The target is the FAD assembly factor SdhE from Rhodobacterales.

Target sequence: MKELGPKGEPRETKLRRLKLRSMRRGIKEMDLILGGFATHGLDQLSDAELAVYDEMLSESDHDMYQWASGQAAAPERFAPLIARAVEGSKLF

Starting binder sequence: HDPNLTPAERRDREDRREARYMLIILLNLLRKLKKKAQDPRDIRILEELQRAARRALREDLNARTLKRILRRLVRRFRAVRRRVEADAAANQ

A model of the two together, with the target as the first chain:
Amino acid sequence: MKELGPKGEPRETKLRRLKLRSMRRGIKEMDLILGGFATHGLDQLSDAELAVYDEMLSESDHDMYQWASGQAAAPERFAPLIARAVEGSKLF
Amino acid sequence: HDPNLTPAERRDREDRREARYMLIILLNLLRKLKKKAQDPRDIRILEELQRAARRALREDLNARTLKRILRRLVRRFRAVRRRVEADAAANQ
Repeated sequence: MKELGPKGEPRETKLRRLKLRSMRRGIKEMDLILGGFATHGLDQLSDAELAVYDEMLSESDHDMYQWASGQAAAPERFAPLIARAVEGSKLF
Repeated sequence: HDPNLTPAERRDREDRREARYMLIILLNLLRKLKKKAQDPRDIRILEELQRAARRALREDLNARTLKRILRRLVRRFRAVRRRVEADAAANQ
């Protein structure tokens, strides 16, 4: 299921929304990874990167876990953000 | 799902699953870091960490033990990552 944010959304409003979405996931390990990244690194993304991140958060948690763990290849547009989220989560 | 589990037993099972999933992500990070490593001593350490993570995943360990192992492996991973990344920056 894919959900996209509103068009023309101000950056600060988008950041608040994406932080909330990052912290409320369907599986615990994605809560930890994305929530950690939201706390430590999400503010550093460019507007273009935030748009891709917003799109990525509509992907299933199981798929994102498989991408983060290397069990499946992430779509090319998401691969850098998956890697940044894992690194920026401060879990490792 | 086992309906005969107490709430504490159910939480241990969930925590064990989470710790195991984090170990799998760590293995992916170790693999990527090993590709960057230049010093044979660091390569040997990364291989030791991979073996320890794989062993922990094979054994039927409770959540407390898995979390302890995970924390120790993450600490060692961080130390090696600092050296490997410093070496890569120095040598391009």

All structures and binding outcomes described here are computed predictions, not measurements.

The first variant carries R17→N, in helix 1 of the binder, and scores far below the starting design, which remains the baseline. R17 forms a salt bridge with the target's E29, whereas the asparagine variant cannot be placed reliably on the target. Asparagine is neutral and much shorter, so the likely cost is the loss of a positive charge within reach of E29.

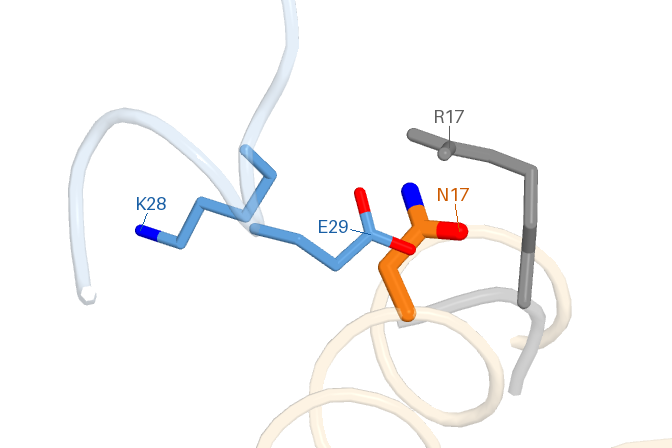
R17→N near target residues K28 and E29, with the old side chain in gray, the new one in orange and the target's residues in blue. Only one of the repeated predictions is pictured each time, with dashes for its possible hydrogen bonds; the text counts only contacts that most of the models share.

E85→R, in helix 3, is predicted to boost binding. The glutamate has no lasting contact with the target, while the arginine forms a salt bridge with the target's E87. Reversing the charge probably turns an unhelpful pairing of two acids into an attraction. This variant becomes the baseline.

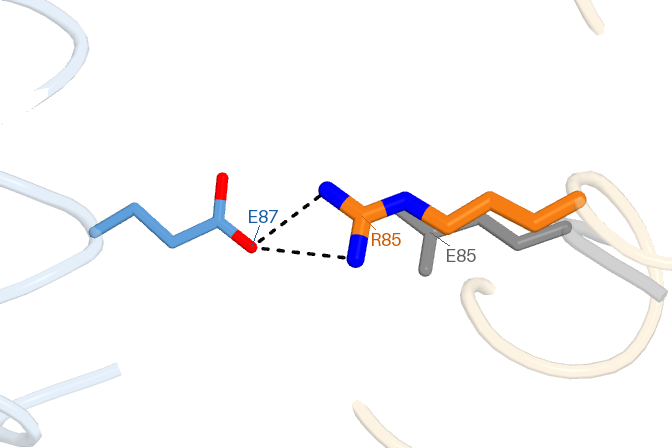
E85→R beside the target's E87.

One turn back along helix 3, R81→N is predicted to be severely damaging and is not kept. In the baseline, R81 donates a hydrogen bond to the backbone of F92, the last residue of the target chain. With asparagine, no dependable binding arrangement emerges. An amide can also donate hydrogen bonds, but this one presumably sits on too short a side chain to span the gap.

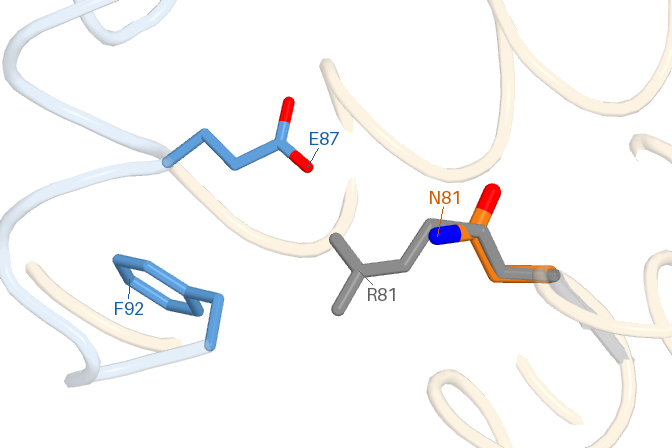
R81→N superimposed on the baseline pose, with target residues E87 and F92.

The change R78→F, also in helix 3, greatly underperforms the baseline in silico. R78 lies against the target's F92 and hydrogen-bonds to the backbone of both K90 and F92. The variant's position on the target is uncertain. Phenylalanine offers a nonpolar surface but no side-chain donors, which suggests that packing alone cannot replace what arginine does here. R78 stays.

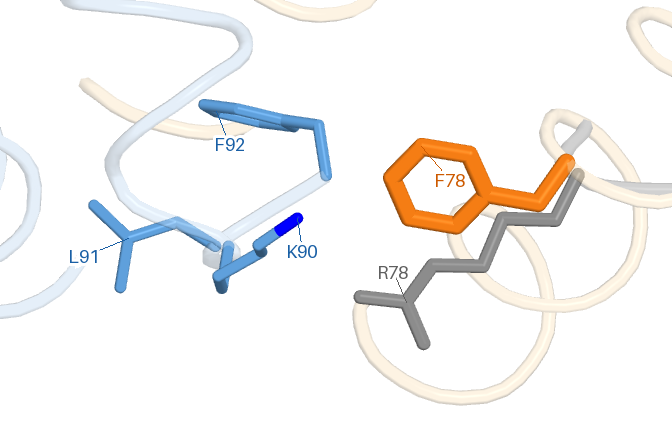
R78→F overlaid on the baseline pose, with target residues K90, L91 and F92.

In helix 1, L29→R is predicted to diminish binding sharply. The binder's L29 rests against the target's V86 and F92, both hydrophobic, and the arginine variant yields no trustworthy complex. A charged group here would probably have to shed water without finding a compensating partner, so the baseline keeps leucine.

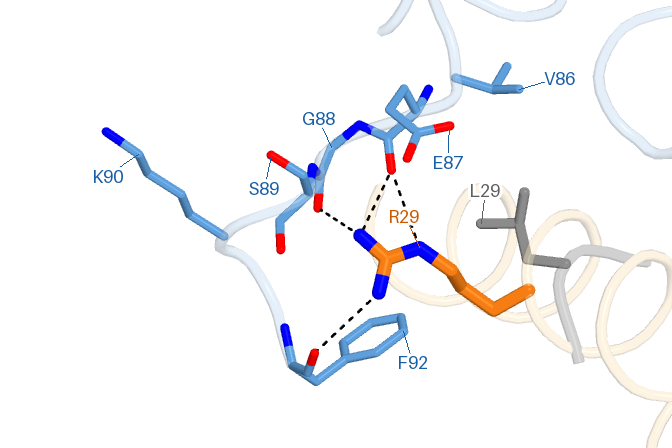
L29→R among target residues V86, E87, G88, S89, K90 and F92.

Returning to the end of helix 3, R85→F scores below the baseline. The salt bridge to the target's E87 disappears, and phenylalanine finds no persistent contact in its place. Of glutamate, phenylalanine and arginine, only the last engages the target, supporting the inference that positive charge is what helps at this position. R85 is retained.

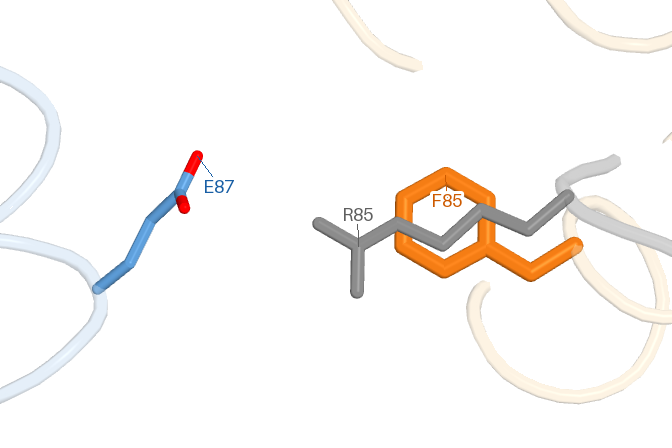
R85→F beside the target's E87.

M22→R, in the middle of helix 1, is predicted to be highly damaging and is set aside. The methionine fits against the target's E29, L32, L91 and F92; after the change, the binder has no well-defined placement. Although arginine could in principle pair with E29, the rest of this patch is nonpolar and probably accommodates a flexible, uncharged side chain much more easily.

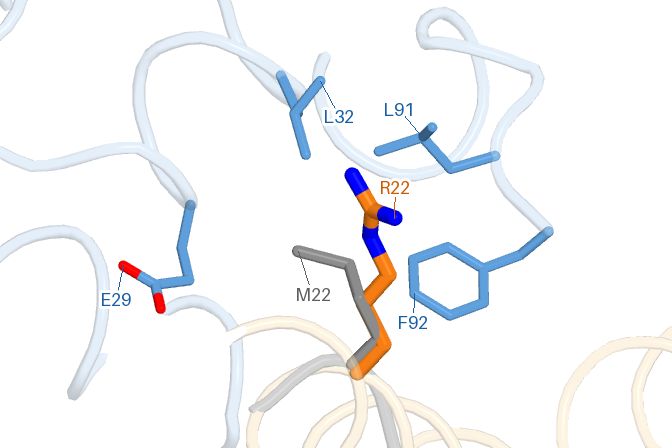
M22→R superimposed on the baseline pose, with target residues E29, L32, L91 and F92.

A turn further along helix 1, I25→V scores far below the baseline, which is left unchanged. I25 touches the target's Y65, S69 and F92, and the valine variant gives no reliable complex to compare. Valine keeps the branched, hydrophobic character of isoleucine and is only one carbon smaller. The contacts do not explain so large an effect in this sequence.

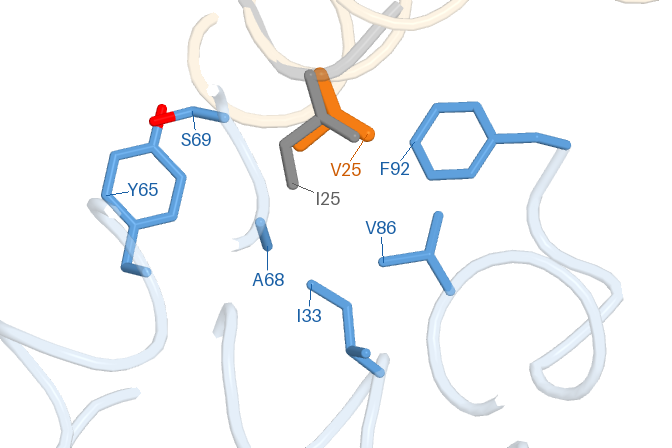
I25→V overlaid on the baseline pose, with target residues including Y65, S69 and F92.

The helix 3 change R78→L is predicted to diminish binding greatly. Leucine might mimic the aliphatic stem of arginine against the target's F92, but its side chain cannot hydrogen-bond to the backbone of K90 or F92, and the variant fails to settle convincingly on the target. As with phenylalanine, the missing polar tip is the likely cause. The baseline keeps R78.

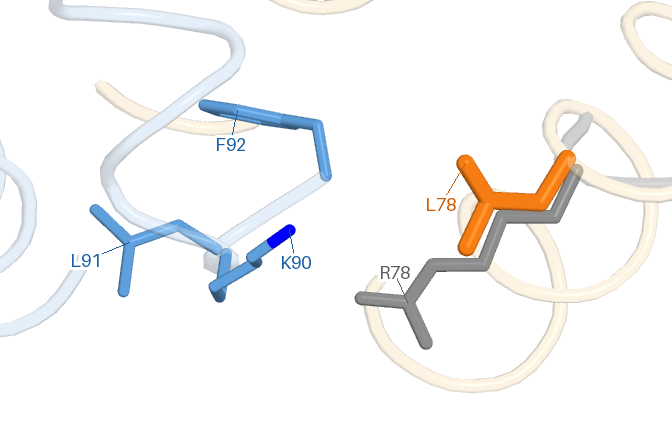
R78→L placed on the baseline pose, with target residues K90, L91 and F92.

M22→L, in helix 1, is predicted to be tolerated, scoring about level with the baseline. Where methionine reaches the target's E29, L32, L91 and F92, leucine retains only F92. Set beside the arginine result, this suggests that nonpolar character matters more at position 22 than the full spread of methionine's contacts. With no clear gain, the change is not carried forward.

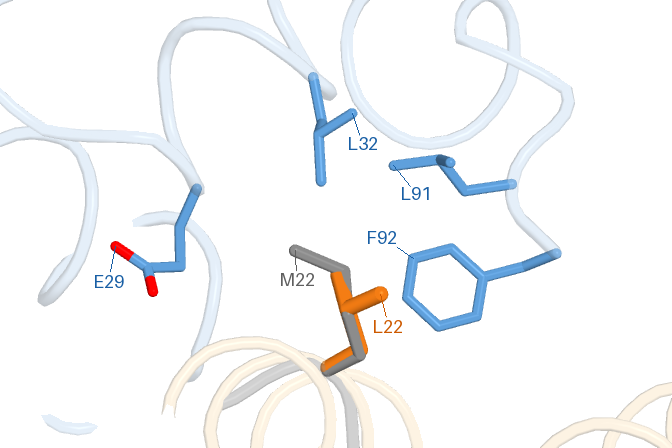
M22→L with target residues E29, L32, L91 and F92.

The variant with F77→I, in helix 3, underperforms by a wide margin in silico and is dropped. F77 only grazes the target's F92, yet with isoleucine the binding arrangement becomes uncertain. That slight contact hardly accounts for the result. The ring may help hold the binder's helices in position around F92, though this is conjecture.

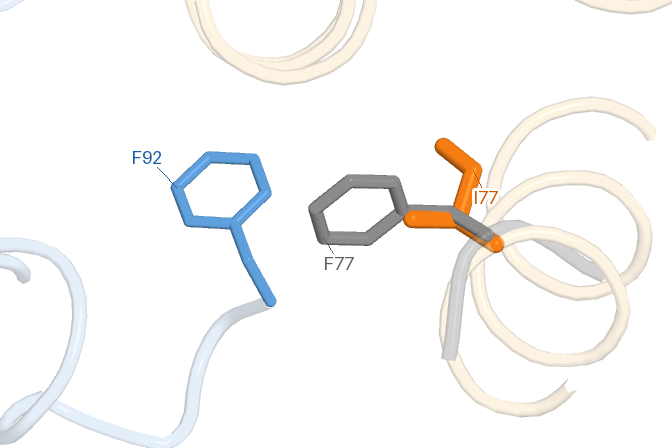
F77→I superimposed on the baseline pose, with the target's F92.

D15→P, earlier in helix 1, scores about the same as the baseline. Neither aspartate nor proline makes a sustained contact with the target, which may be why the change matters so little. Proline often disturbs a helix because it lacks a backbone amide hydrogen, but no net penalty appears here. D15 remains in place.

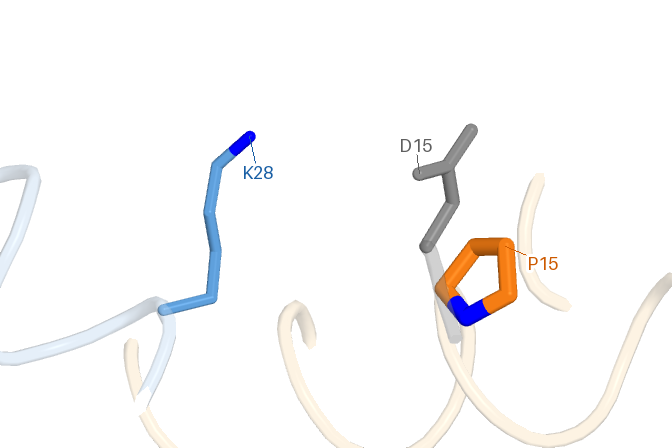
D15→P shown with the target's K28.

Y21→R, in helix 1, is predicted to be advantageous. Like the tyrosine, the arginine lies against the target's E29 and Y65 and keeps a backbone hydrogen bond with Y65, but it also forms a salt bridge with E29. Its long stem appears to stand in for the ring while its tip supplies a complementary charge. The binder's R17 loses its own bridge to E29 in the process. The variant becomes the baseline.

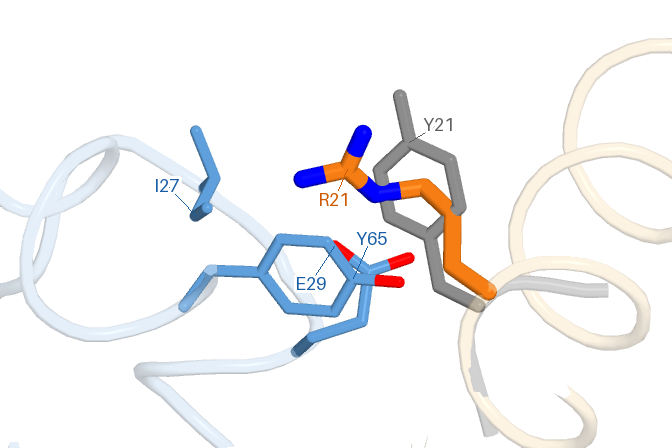
Y21→R with target residues I27, E29 and Y65.

Applied to this baseline, I25→V outperforms it in silico and is carried forward. Valine meets the same target residues as isoleucine: Y65, S69 and F92. Elsewhere in helix 1, R17 recovers its salt bridge with the target's E29, and M22 gains contact with the target's L32 while leaving L91.

The same change scores very poorly when the binder has Y21, and position 21 is the only difference between the two backgrounds. One interpretation is that, with R21 present, the smaller side chain lets the helix settle in a slightly different way. A result obtained in one sequence need not hold once a neighbor changes.

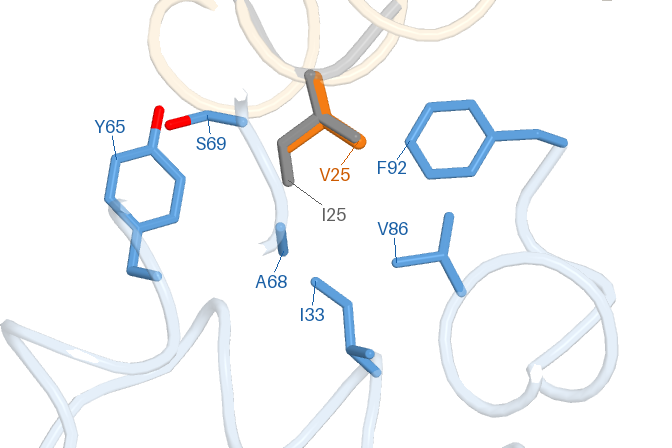
I25→V with target residues I33, Y65, A68, S69, V86 and F92.

E18→T, also in helix 1, is predicted to boost binding. In the baseline, the glutamate leans on the target's K28. Threonine preserves that contact and both touches and hydrogen-bonds to the target's E29, while the binder's M22 picks up the target's I33. Replacing a carboxylate with a small hydroxyl-bearing side chain plausibly removes repulsion near E29 and gives it a donor instead. T18 joins the baseline.

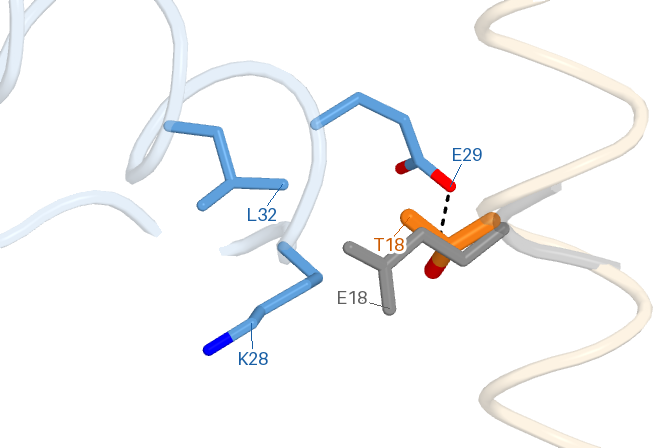
E18→T with target residues K28, E29 and L32.

In helix 3, R78→P scores far below the baseline and is discarded. Proline cannot reproduce arginine's hydrogen bonds to the backbone of the target's K90 and F92, and no credible bound structure results. It may also distort the helix, but phenylalanine and leucine fare poorly too, so the loss of those bonds is the simplest shared explanation.

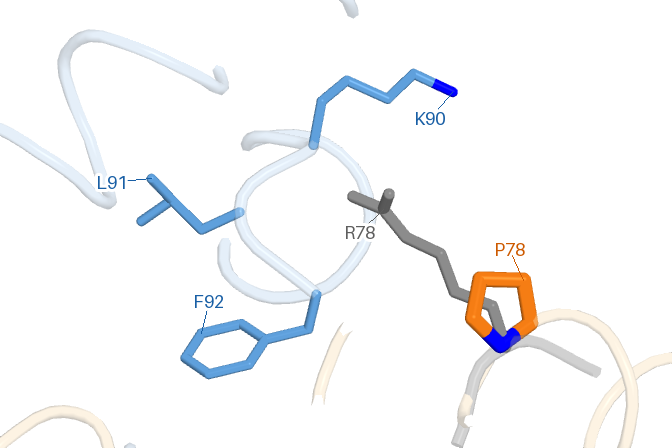
R78→P overlaid on the baseline pose, with target residues K90, L91 and F92.

L26→I, in helix 1, leaves predicted binding essentially unchanged. Both isomers sit against the target's F92. With isoleucine, the binder's M22 loses touch with F92 and its V25 with the target's Y65, apparently at little cost. The position of the side-chain branch seems unimportant here, and the baseline keeps L26.

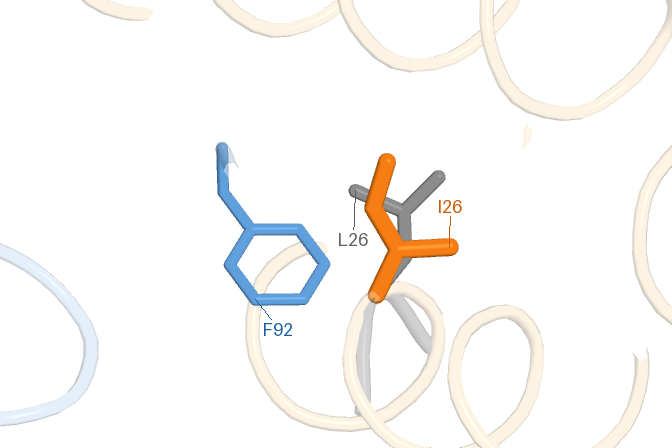
L26→I beside the target's F92.

At the same position, L26→V is predicted to be tolerated, with no clear gain or loss. The smaller valine still reaches the target's F92, although the binder's V25 again parts from the target's Y65. Position 26 thus appears to accept several aliphatic shapes that maintain contact with the ring. The change is not adopted.

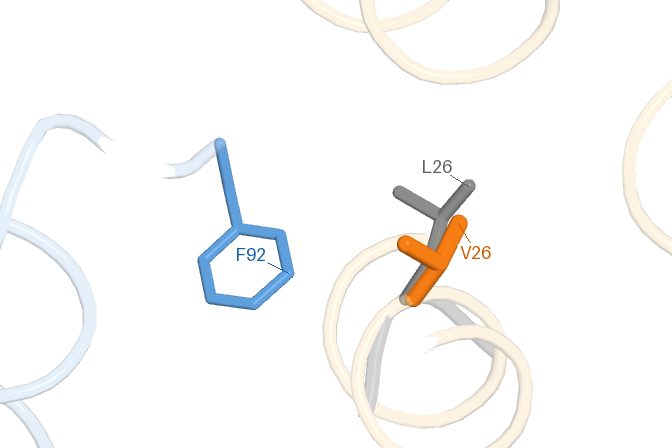
L26→V beside the target's F92.

The best design overall combines E18→T, Y21→R, I25→V and E85→R. It scores far above the starting design, and its interface is predicted with confidence.

Final binder sequence: HDPNLTPAERRDREDRRTARRMLIVLLNLLRKLKKKAQDPRDIRILEELQRAARRALREDLNARTLKRILRRLVRRFRAVRRRVRADAAANQ

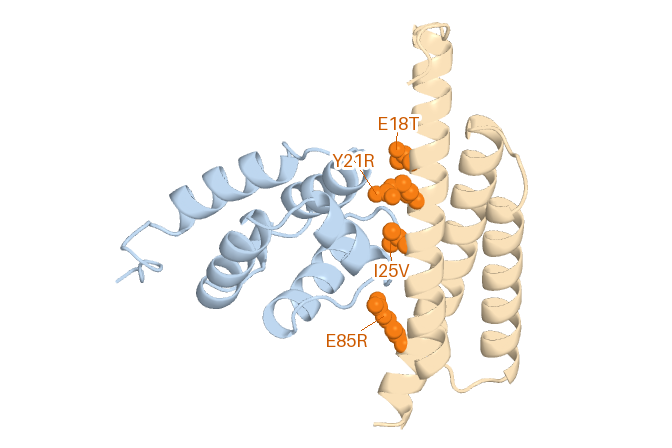
The final complex, with the target in pale blue, the binder in pale orange and the side chains that differ from the start as orange spheres.

The predictions favor a binder that surrounds the target's F92 with nonpolar surface, supplied here by M22, V25, L26 and L29 in helix 1 and V74 and F77 in helix 3. Leucine is acceptable at position 22, as are isoleucine and valine at 26, while valine at 25 is favored with R21 but not with Y21. The target's backbone at K90 and F92 appears to call for long hydrogen-bond donors, provided by the binder's R78 and, at F92, R81.

Around this center, the predictions favor partners for the target's acids: R17, R21 and the hydroxyl of T18 for E29, and R85 for E87. The binder's I24 and N28 also meet the target's stretch from A68 to Q71, though no variant tests them. The changes to avoid are arginine at the hydrophobic positions 22 and 29, asparagine at 17 or 81, nonpolar replacements for R78 or R85, and isoleucine in place of the ring at 77.